The target is prefoldin subunit 3 from the flatworm Macrostomum lignano, part of a chaperone that delivers unfolded proteins to a chaperonin.

Target sequence: MSAKSTAAAAATDEATESSTGIPACQFIEDVAAYLHRNGDQPVQEAIKDAEELYNKYKFMEQHFSTRRSRLRRQIPDLSNNLNAIEFLKSRQSKEFTTSFMLADNVYAKANVADCSKVGVWLGANVMLEYDLTEAEALLKKNLDSAETNLAELEKNLDFIKDQITTSEVNIARLYNHGVMLTKQARLTGAEA

Starting binder, a 64-residue miniprotein: SNEEVKRQILFLKGSLVLLLLITEKRIIIIDMKTGEVTVFPADDLEKAVEYLRSKGIPPRIIEQ

A model of the two together, with the target as the first chain:
Amino acid sequence: MSAKSTAAAAATDEATESSTGIPACQFIEDVAAYLHRNGDQPVQEAIKDAEELYNKYKFMEQHFSTRRSRLRRQIPDLSNNLNAIEFLKSRQSKEFTTSFMLADNVYAKANVADCSKVGVWLGANVMLEYDLTEAEALLKKNLDSAETNLAELEKNLDFIKDQITTSEVNIARLYNHGVMLTKQARLTGAEA
Amino acid sequence: SNEEVKRQILFLKGSLVLLLLITEKRIIIIDMKTGEVTVFPADDLEKAVEYLRSKGIPPRIIEQ
């Protein structure tokens, strides 16, 4: 029921906050009631507060987008690394020829046996040596973790984008209310 | 003629995939993505170390 998921996002409050701790933005249906509940808040102050919240969501969106870009780069790298390991595993018990140039048009062959190791970069200036099987298991685990994290990040980005949209509508509604109050004060001669 | 590989090490660092082959005569470094081959004499370990360091690979892993 995608409508229930959309309705949950539209009914935003602290109870519908995502598991990531991102606060939900509450849609302002009745601006006058909203301002009254906040101690008859001046509309210009409410606009400033709503803009600050909007800017916080935009900052979070940028942060999550940067992480998404990093994961999108890492996943192909992990896949390519696994392909290289698979290539070596398929050749481990077989002679293969690696051509390399020794001099002008002089090439040599290399025979490879059970002497293969994999140096995997772990970060923080650390690279550890693994057997082919160990390296494969490590990289498969890392790939699965990266794919899982990316999927969760995509969900968080979808949620934050919905909050940005709600905050934009709230700002517009607050602004229009302020314009209406100013117009009404001029027409009636009432003090604003 | 065949050179026997005494040690083969695949280096994996992000997008960098280097295959190191060590024979009695040579240290051979192959960029697995481009196919580029860099060769050093086996007795010139320092240049091979400098090359690997320039790629961000700690030299201890080849000081076997």
């Amino acid at each position: 029921m995608s409508a229930k998921s959309t309705a949950a996002a539209a009914a935003t409050d602290e109870a519908t906050e995502s598991s990531t701790g991102i606060p939900a933005c509450q849609f302002i249906e009745d601006v006058a009631a909203y301002l009254h509940r906040n101690g008859d808040q001046p509309v210009q102050e409410a606009i400033k507060d709503a803009e600050e919240l909007y800017n916080k969501y935009k900052f979070m969106e940028q942060h999550f987008s940067t992480r998404r870009s990093r994961l999108r780069r890492q996943i192909p790298d992990l896949s390519n690394n696994l392909n290289a390991i698979e290539f070596l595993k398929s050749r481990q018990s077989k002679e293969f020829t690696t051509s390399f140039m020794l001099a002008d048009n002089v090439y040599a062959k290399a025979n490879v046996a059970d002497c293969s190791k994999v140096g995997v970069w772990l970060g923080a200036n650390v690279m550890l040596e693994y057997d082919l099987t160990e390296a494969e298991a490590l990289l498969k685990k890392n790939l699965d973790s990266a794919e899982t994290n990316l999927a969760e990040l995509e969900k968080n980005l979808d949620f934050i984008k919905d909050q940005i949209t709600t905050s934009e509508v709230n700002i517009a509604r607050l602004y229009n209310h302020g314009v209406m109050l100013t117009k009404q004060a001029r027409l009636t001669g009432a003090e604003a | 003629s065949n050179e026997e590989v005494k040690r083969q090490i695949l280096f994996l660092k992000g997008s960098l995939v280097l295959l190191l082959l060590i024979t009695e005569k040579r240290i051979i470094i192959i960029d697995m993505k481009t196919g580029e081959v860099t060769v050093f004499p086996a007795d010139d370990l320092e240049k091979a170390v400098e090359y690997l360091r320039s790629k961000g690979i700690p030299p201890r892993i080849i000081e076997q």

The site combines a helical face, including the target's Asn81, Ala84, Ile85 and Leu88, with strands that carry Phe100, Leu102, Lys109, Val118, Trp121 and Met127. The starting binder pairs its first two strands with the target's backbone. All structures and binding effects described here are computational predictions, not experimental measurements.

## Variant 1: V17M

V17M, in the binder's third strand, is predicted to weaken binding. Val17 only grazes the target's Asn81 and Ala84, whereas methionine rests against both. The added contact does not explain the loss, though immobilizing a long, flexible side chain may cost more than it returns. The starting design remains the running best.

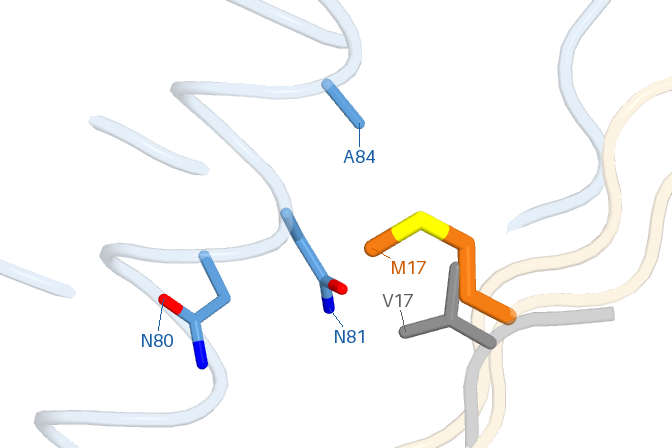
V17M beside the target's Asn80, Asn81 and Ala84, with the old side chain gray, the new one orange and target residues blue. Here and below, any dashes link polar atoms that lie close in one sampled model; a bond that most other predictions lack is treated as absent in the text.

## Variant 2: E3Y/L12P

With E3Y/L12P, predicted binding is much weaker, and no reliable bound arrangement emerges. In the running best, Glu3 makes backbone hydrogen bonds with the target's Lys109 and Asn111. Leu12 makes them with Gly119 and Trp121 while nestling against Asn81, Ile85 and Val118. Proline lacks the amide hydrogen needed for strand pairing, making it the likelier culprit, but the mutations are not tested separately.

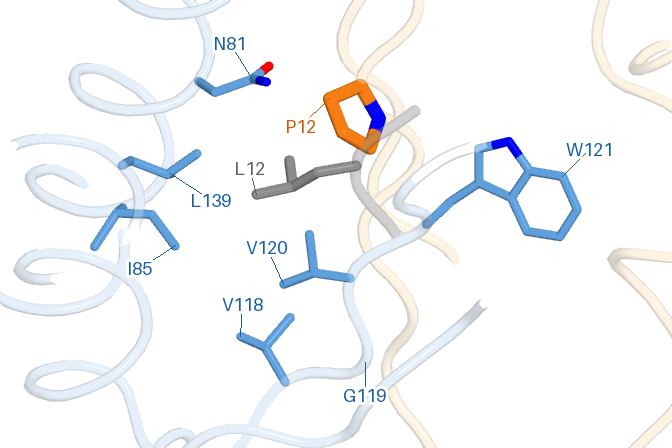
L12P among the target's Asn81, Ile85, Val118, Gly119 and Trp121.

## Variant 3: V17I

The modelled interface improves with V17I. Isoleucine turns valine's glancing contact into packing against Asn80 and Ala84 on the target helix. Since methionine also adds contact yet fares worse, shape probably matters: isoleucine adds a carbon while keeping the branching that suits a strand. This variant becomes the running best.

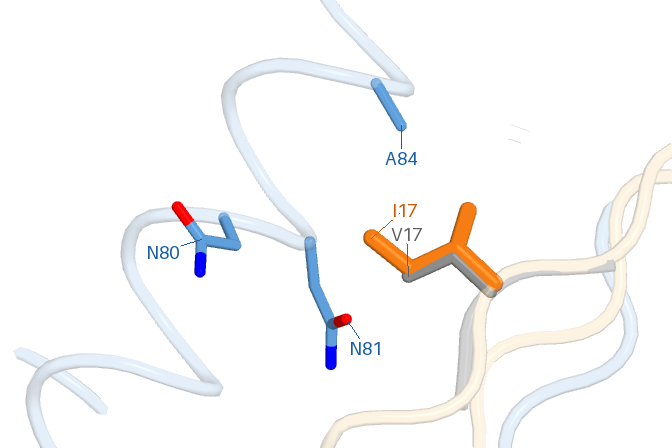
V17I beside the target's Asn80, Asn81 and Ala84.

## Variant 4: I57R/I61N

I57R/I61N is expected to hurt binding badly. Ile57, in a loop, and Ile61, in the binder's second helix, both lean on the target's Met127; neither polar replacement keeps a steady target contact. Elsewhere, the binder's Gln8 loses its hydrogen bonds and Met32 leaves the target's Phe87, despite some new packing along the second strand. Stripping the nonpolar cover from Met127 is a plausible cause, and the pair is discarded.

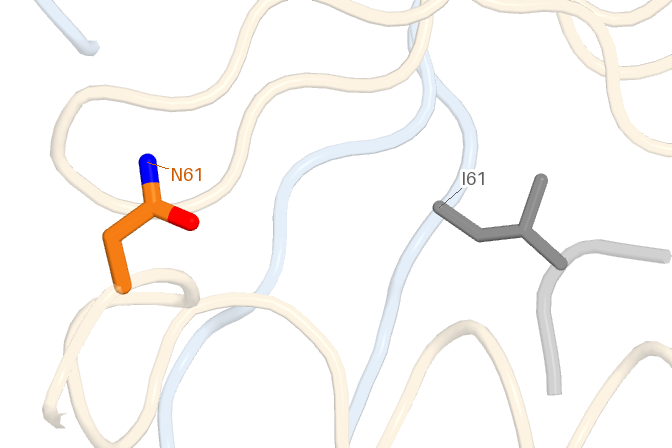
I61N, with the old binder laid onto the new pose and no target residue close enough to be drawn.

## Variant 5: L10F

L10F is predicted to be harmful. Leu10, in the second strand, fits among the target's Ala84, Ile85, Leu88 and Val118, with backbone hydrogen bonds to Lys117 and Gly119. Phenylalanine loses the Ile85 contact and the Lys117 bond, and the binder's Gln8 also lets go of Lys117. New hydrogen bonds appear elsewhere, but the ring seems too bulky to sit here without disturbing the strand pairing. Leu10 stays.

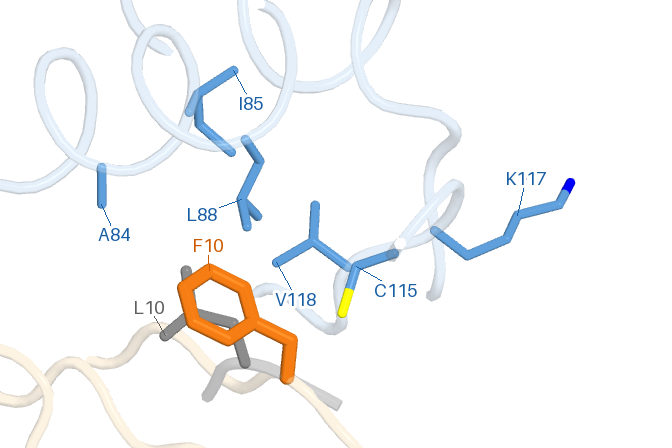
L10F among the target's Ala84, Ile85, Leu88, Lys117 and Val118.

## Variant 6: E3D/K13T

E3D/K13T is predicted to weaken binding severely, leaving no dependable model of the complex. In the running best, Glu3 pairs with the target's backbone and Lys13 lies against the target's Trp121. Aspartate is a poorer strand former than glutamate, and threonine lacks lysine's long aliphatic stem, so either could be responsible. Neither is kept.

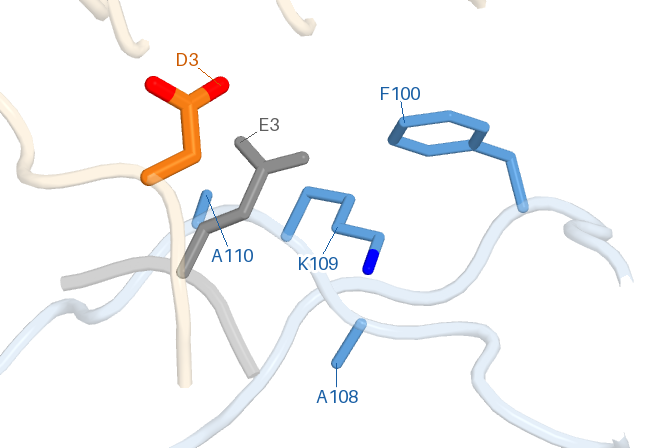
E3D near the target's Phe100, Ala108, Lys109 and Ala110.

## Variant 7: S1Q

S1Q is predicted to be harmless, but brings no gain. The binder's first residue shifts its backbone hydrogen bonding from the target's Lys109 to Tyr107. An interaction made through the main chain plausibly depends little on the side chain. The running best keeps serine.

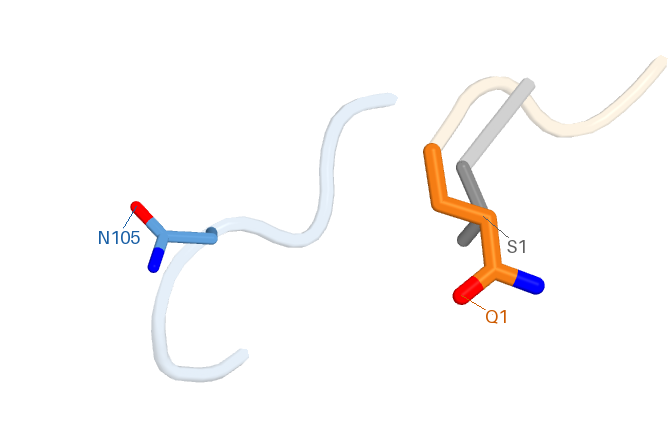
S1Q near the target's Asn105.

## Variant 8: F11E

Predicted binding is far weaker with F11E, and the binder can no longer be placed with confidence. Phe11, in the second strand, normally presses against the target's Met127. Glutamate would put a charge on that nonpolar surface, near the target's acidic Glu129, which may explain the loss. The mutation is dropped.

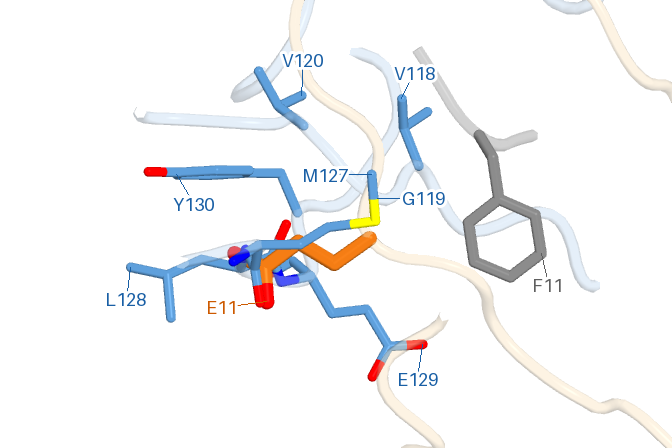
F11E laid onto the earlier design's pose, near the target's Val118, Gly119, Met127 and Glu129.

## Variant 9: Q8L

Q8L is expected to help. Gln8, in the second strand, hydrogen-bonds to the target's Ser116 and pairs with the Lys117 backbone. Leucine instead settles against Val112, Cys115 and Val118, and its backbone bonds with Gly119. Burying a nonpolar side chain here appears to be worth more than the polar contact given up. The running best now carries V17I/Q8L.

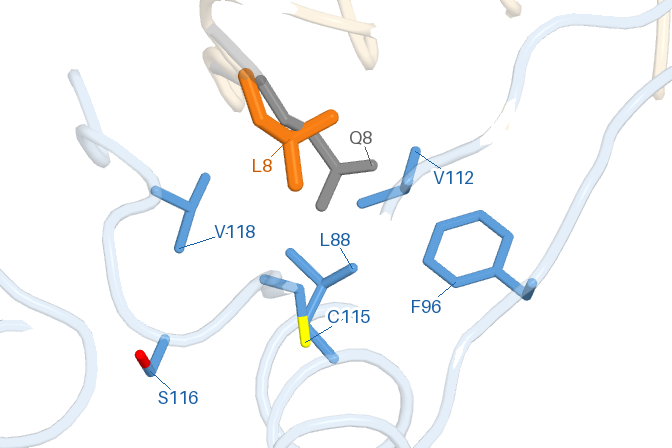
Q8L among the target's Leu88, Val112, Cys115, Ser116 and Val118.

## Variant 10: R26D/I28A

R26D/I28A, in the fourth strand, is predicted to strengthen binding. Arg26 had lain against the target's Phe100 and Leu102, and Ile28 against Phe100. Asp26 makes no lasting target contact, while Ala28 meets Leu102. Elsewhere, the binder's Leu8 gains Phe100, Val37 gains Leu102 and Val5 gains Ala108. The smaller side chains may let these surfaces settle together differently, although neither mutation can be credited alone. Both join the running best.

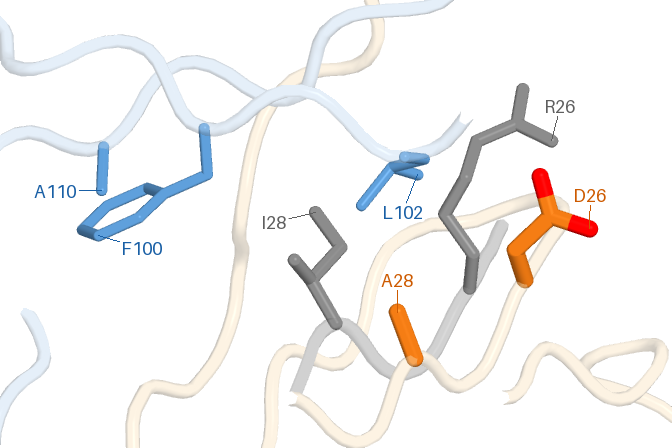
I28A and R26D with the target's Phe100, Leu102 and Ala110.

## Variant 11: I9V

I9V leaves predicted binding essentially unchanged. Both residues merely brush the target's Lys117 and Gly119, and both suit a strand, so the missing carbon apparently matters little. Ile9 is retained.

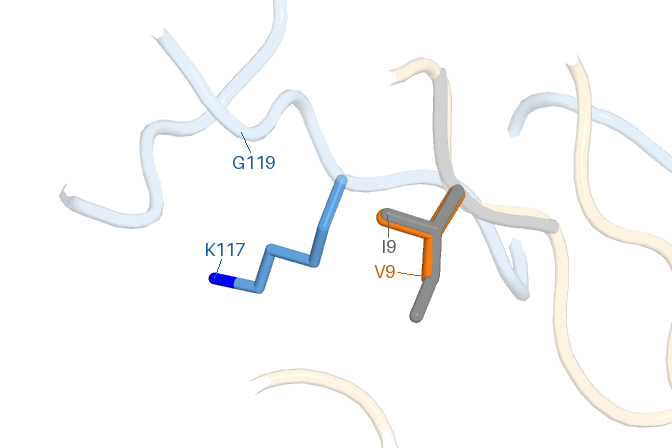
I9V beside the target's Lys117 and Gly119.

## Variant 12: L8R

The modelled interface deteriorates sharply with L8R. In the running best, Leu8 touches the target's Leu88, Phe100, Cys115 and Ser116. Arginine preserves the backbone pairing and adds hydrogen bonds to Ser116 and the Leu88 backbone, but gives up packing with Phe100 and Cys115. The binder's Leu19 also moves from Phe100 to Leu88. The new bonds probably cannot pay for placing a charge in such nonpolar surroundings, and leucine stays.

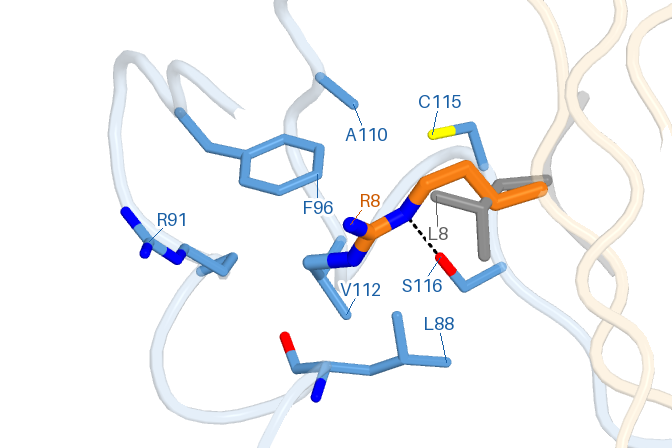
L8R among the target's Leu88, Arg91, Val112, Cys115 and Ser116.

## Variant 13: L8Q

L8Q, which restores the starting residue, is predicted to be very harmful. Glutamine recovers its hydrogen bond to the target's Ser116 but forfeits leucine's packing, and the binder's first strand loses backbone bonds to Asn105 and Tyr107. Together with the arginine result, this suggests that position 8 needs a nonpolar side chain. The running best is unchanged.

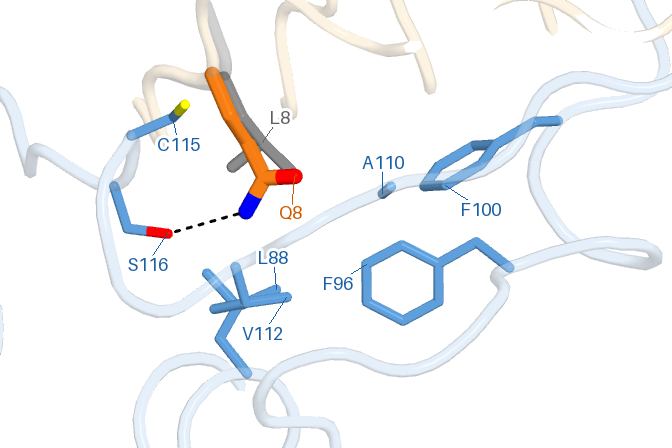
L8Q among the target's Leu88, Phe100, Val112, Cys115 and Ser116.

## Variant 14: F11I

F11I is expected neither to help nor to hurt. Isoleucine maintains the contact with the target's Met127, and the binder's Leu19 picks up Leu88. Set beside the glutamate result, this implies that nonpolar character matters more here than an aromatic ring. Phe11 remains.

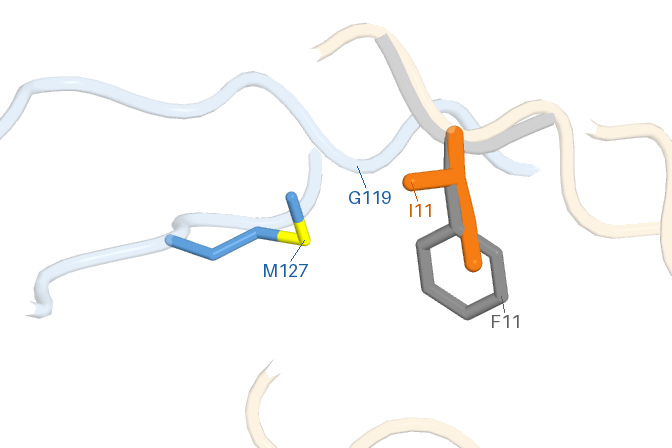
F11I beside the target's Gly119 and Met127.

## Variant 15: N2E/E4D

With N2E/E4D, predicted binding is about the same. Asn2 rests against the target's Lys109, and Glu2 turns that contact into a salt bridge; position 4 only skims Lys109 before and after. An exposed ion pair may gain little over the contacts with water it replaces. The pair is not adopted.

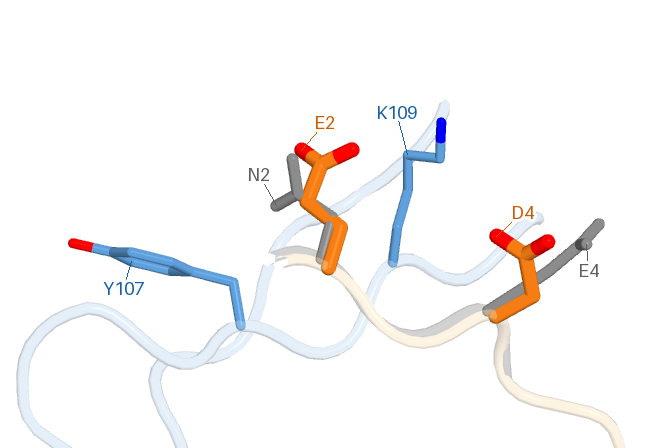
N2E and E4D near the target's Tyr107 and Lys109.

## Variant 16: K13F/S15K

K13F/S15K is predicted to weaken binding greatly. Phe13 keeps lysine's contact with the target's Trp121 and adds Met127, while loop position 15 remains at the fringe of Asp77. These local contacts do not explain the loss. Farther away, however, the binder's Leu8 parts from Leu88 and Phe100, and Val5 from Ala108. Despite other new contacts, this shift may be what costs the variant, and neither mutation is kept.

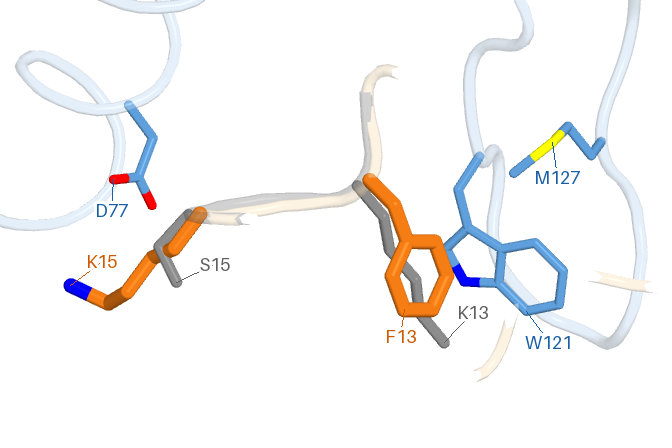
K13F and S15K with the target's Asp77, Trp121 and Met127.

## What the target wants

The best design overall is variant 10, carrying Q8L/V17I/R26D/I28A. Its interface is modelled with confidence, and its predicted binding is much stronger than that of the starting design.

Final sequence: SNEEVKRLILFLKGSLILLLLITEKDIAIIDMKTGEVTVFPADDLEKAVEYLRSKGIPPRIIEQ

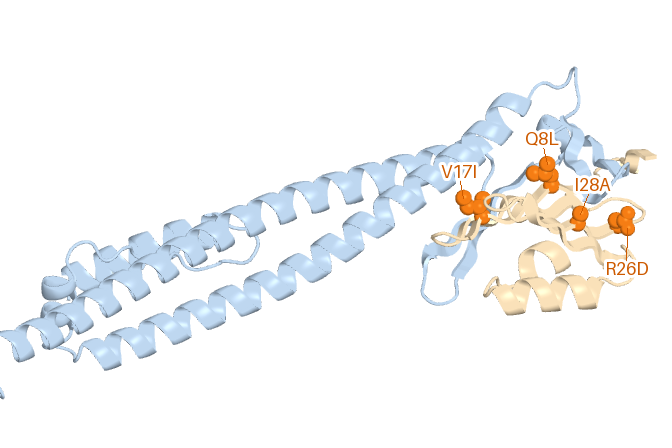
The final complex, with the target pale blue, the binder pale orange and side chains that differ from the start shown as orange spheres.

The predictions favor a binder that pairs its backbone with the target's strands, from Asn105 to Lys109 and from Cys115 to Trp121, and surrounds that pairing with well-fitted nonpolar side chains. The binder's second strand carries the core: Leu8 against the target's Leu88 and Phe100, and Leu10 and Leu12 against Ile85 and Val118. The target's Met127 is best covered by phenylalanine or isoleucine at binder position 11, supported by Ile57 and Ile61. Isoleucine is preferred at position 17, and the small Asp26 and Ala28 are favored as a pair near the target's Phe100 and Leu102. Positions 1, 2, 4 and 9 tolerate the changes tried.

The predictions argue against polar or charged residues at position 8, glutamate at 11, phenylalanine at 10 and methionine at 17. Evidence from paired mutations, which is less certain, also cautions against proline at 12, polar residues at 57 and 61, and replacing Glu3 or Lys13. Extra hydrogen bonds or salt bridges are not expected to make up for lost nonpolar fit.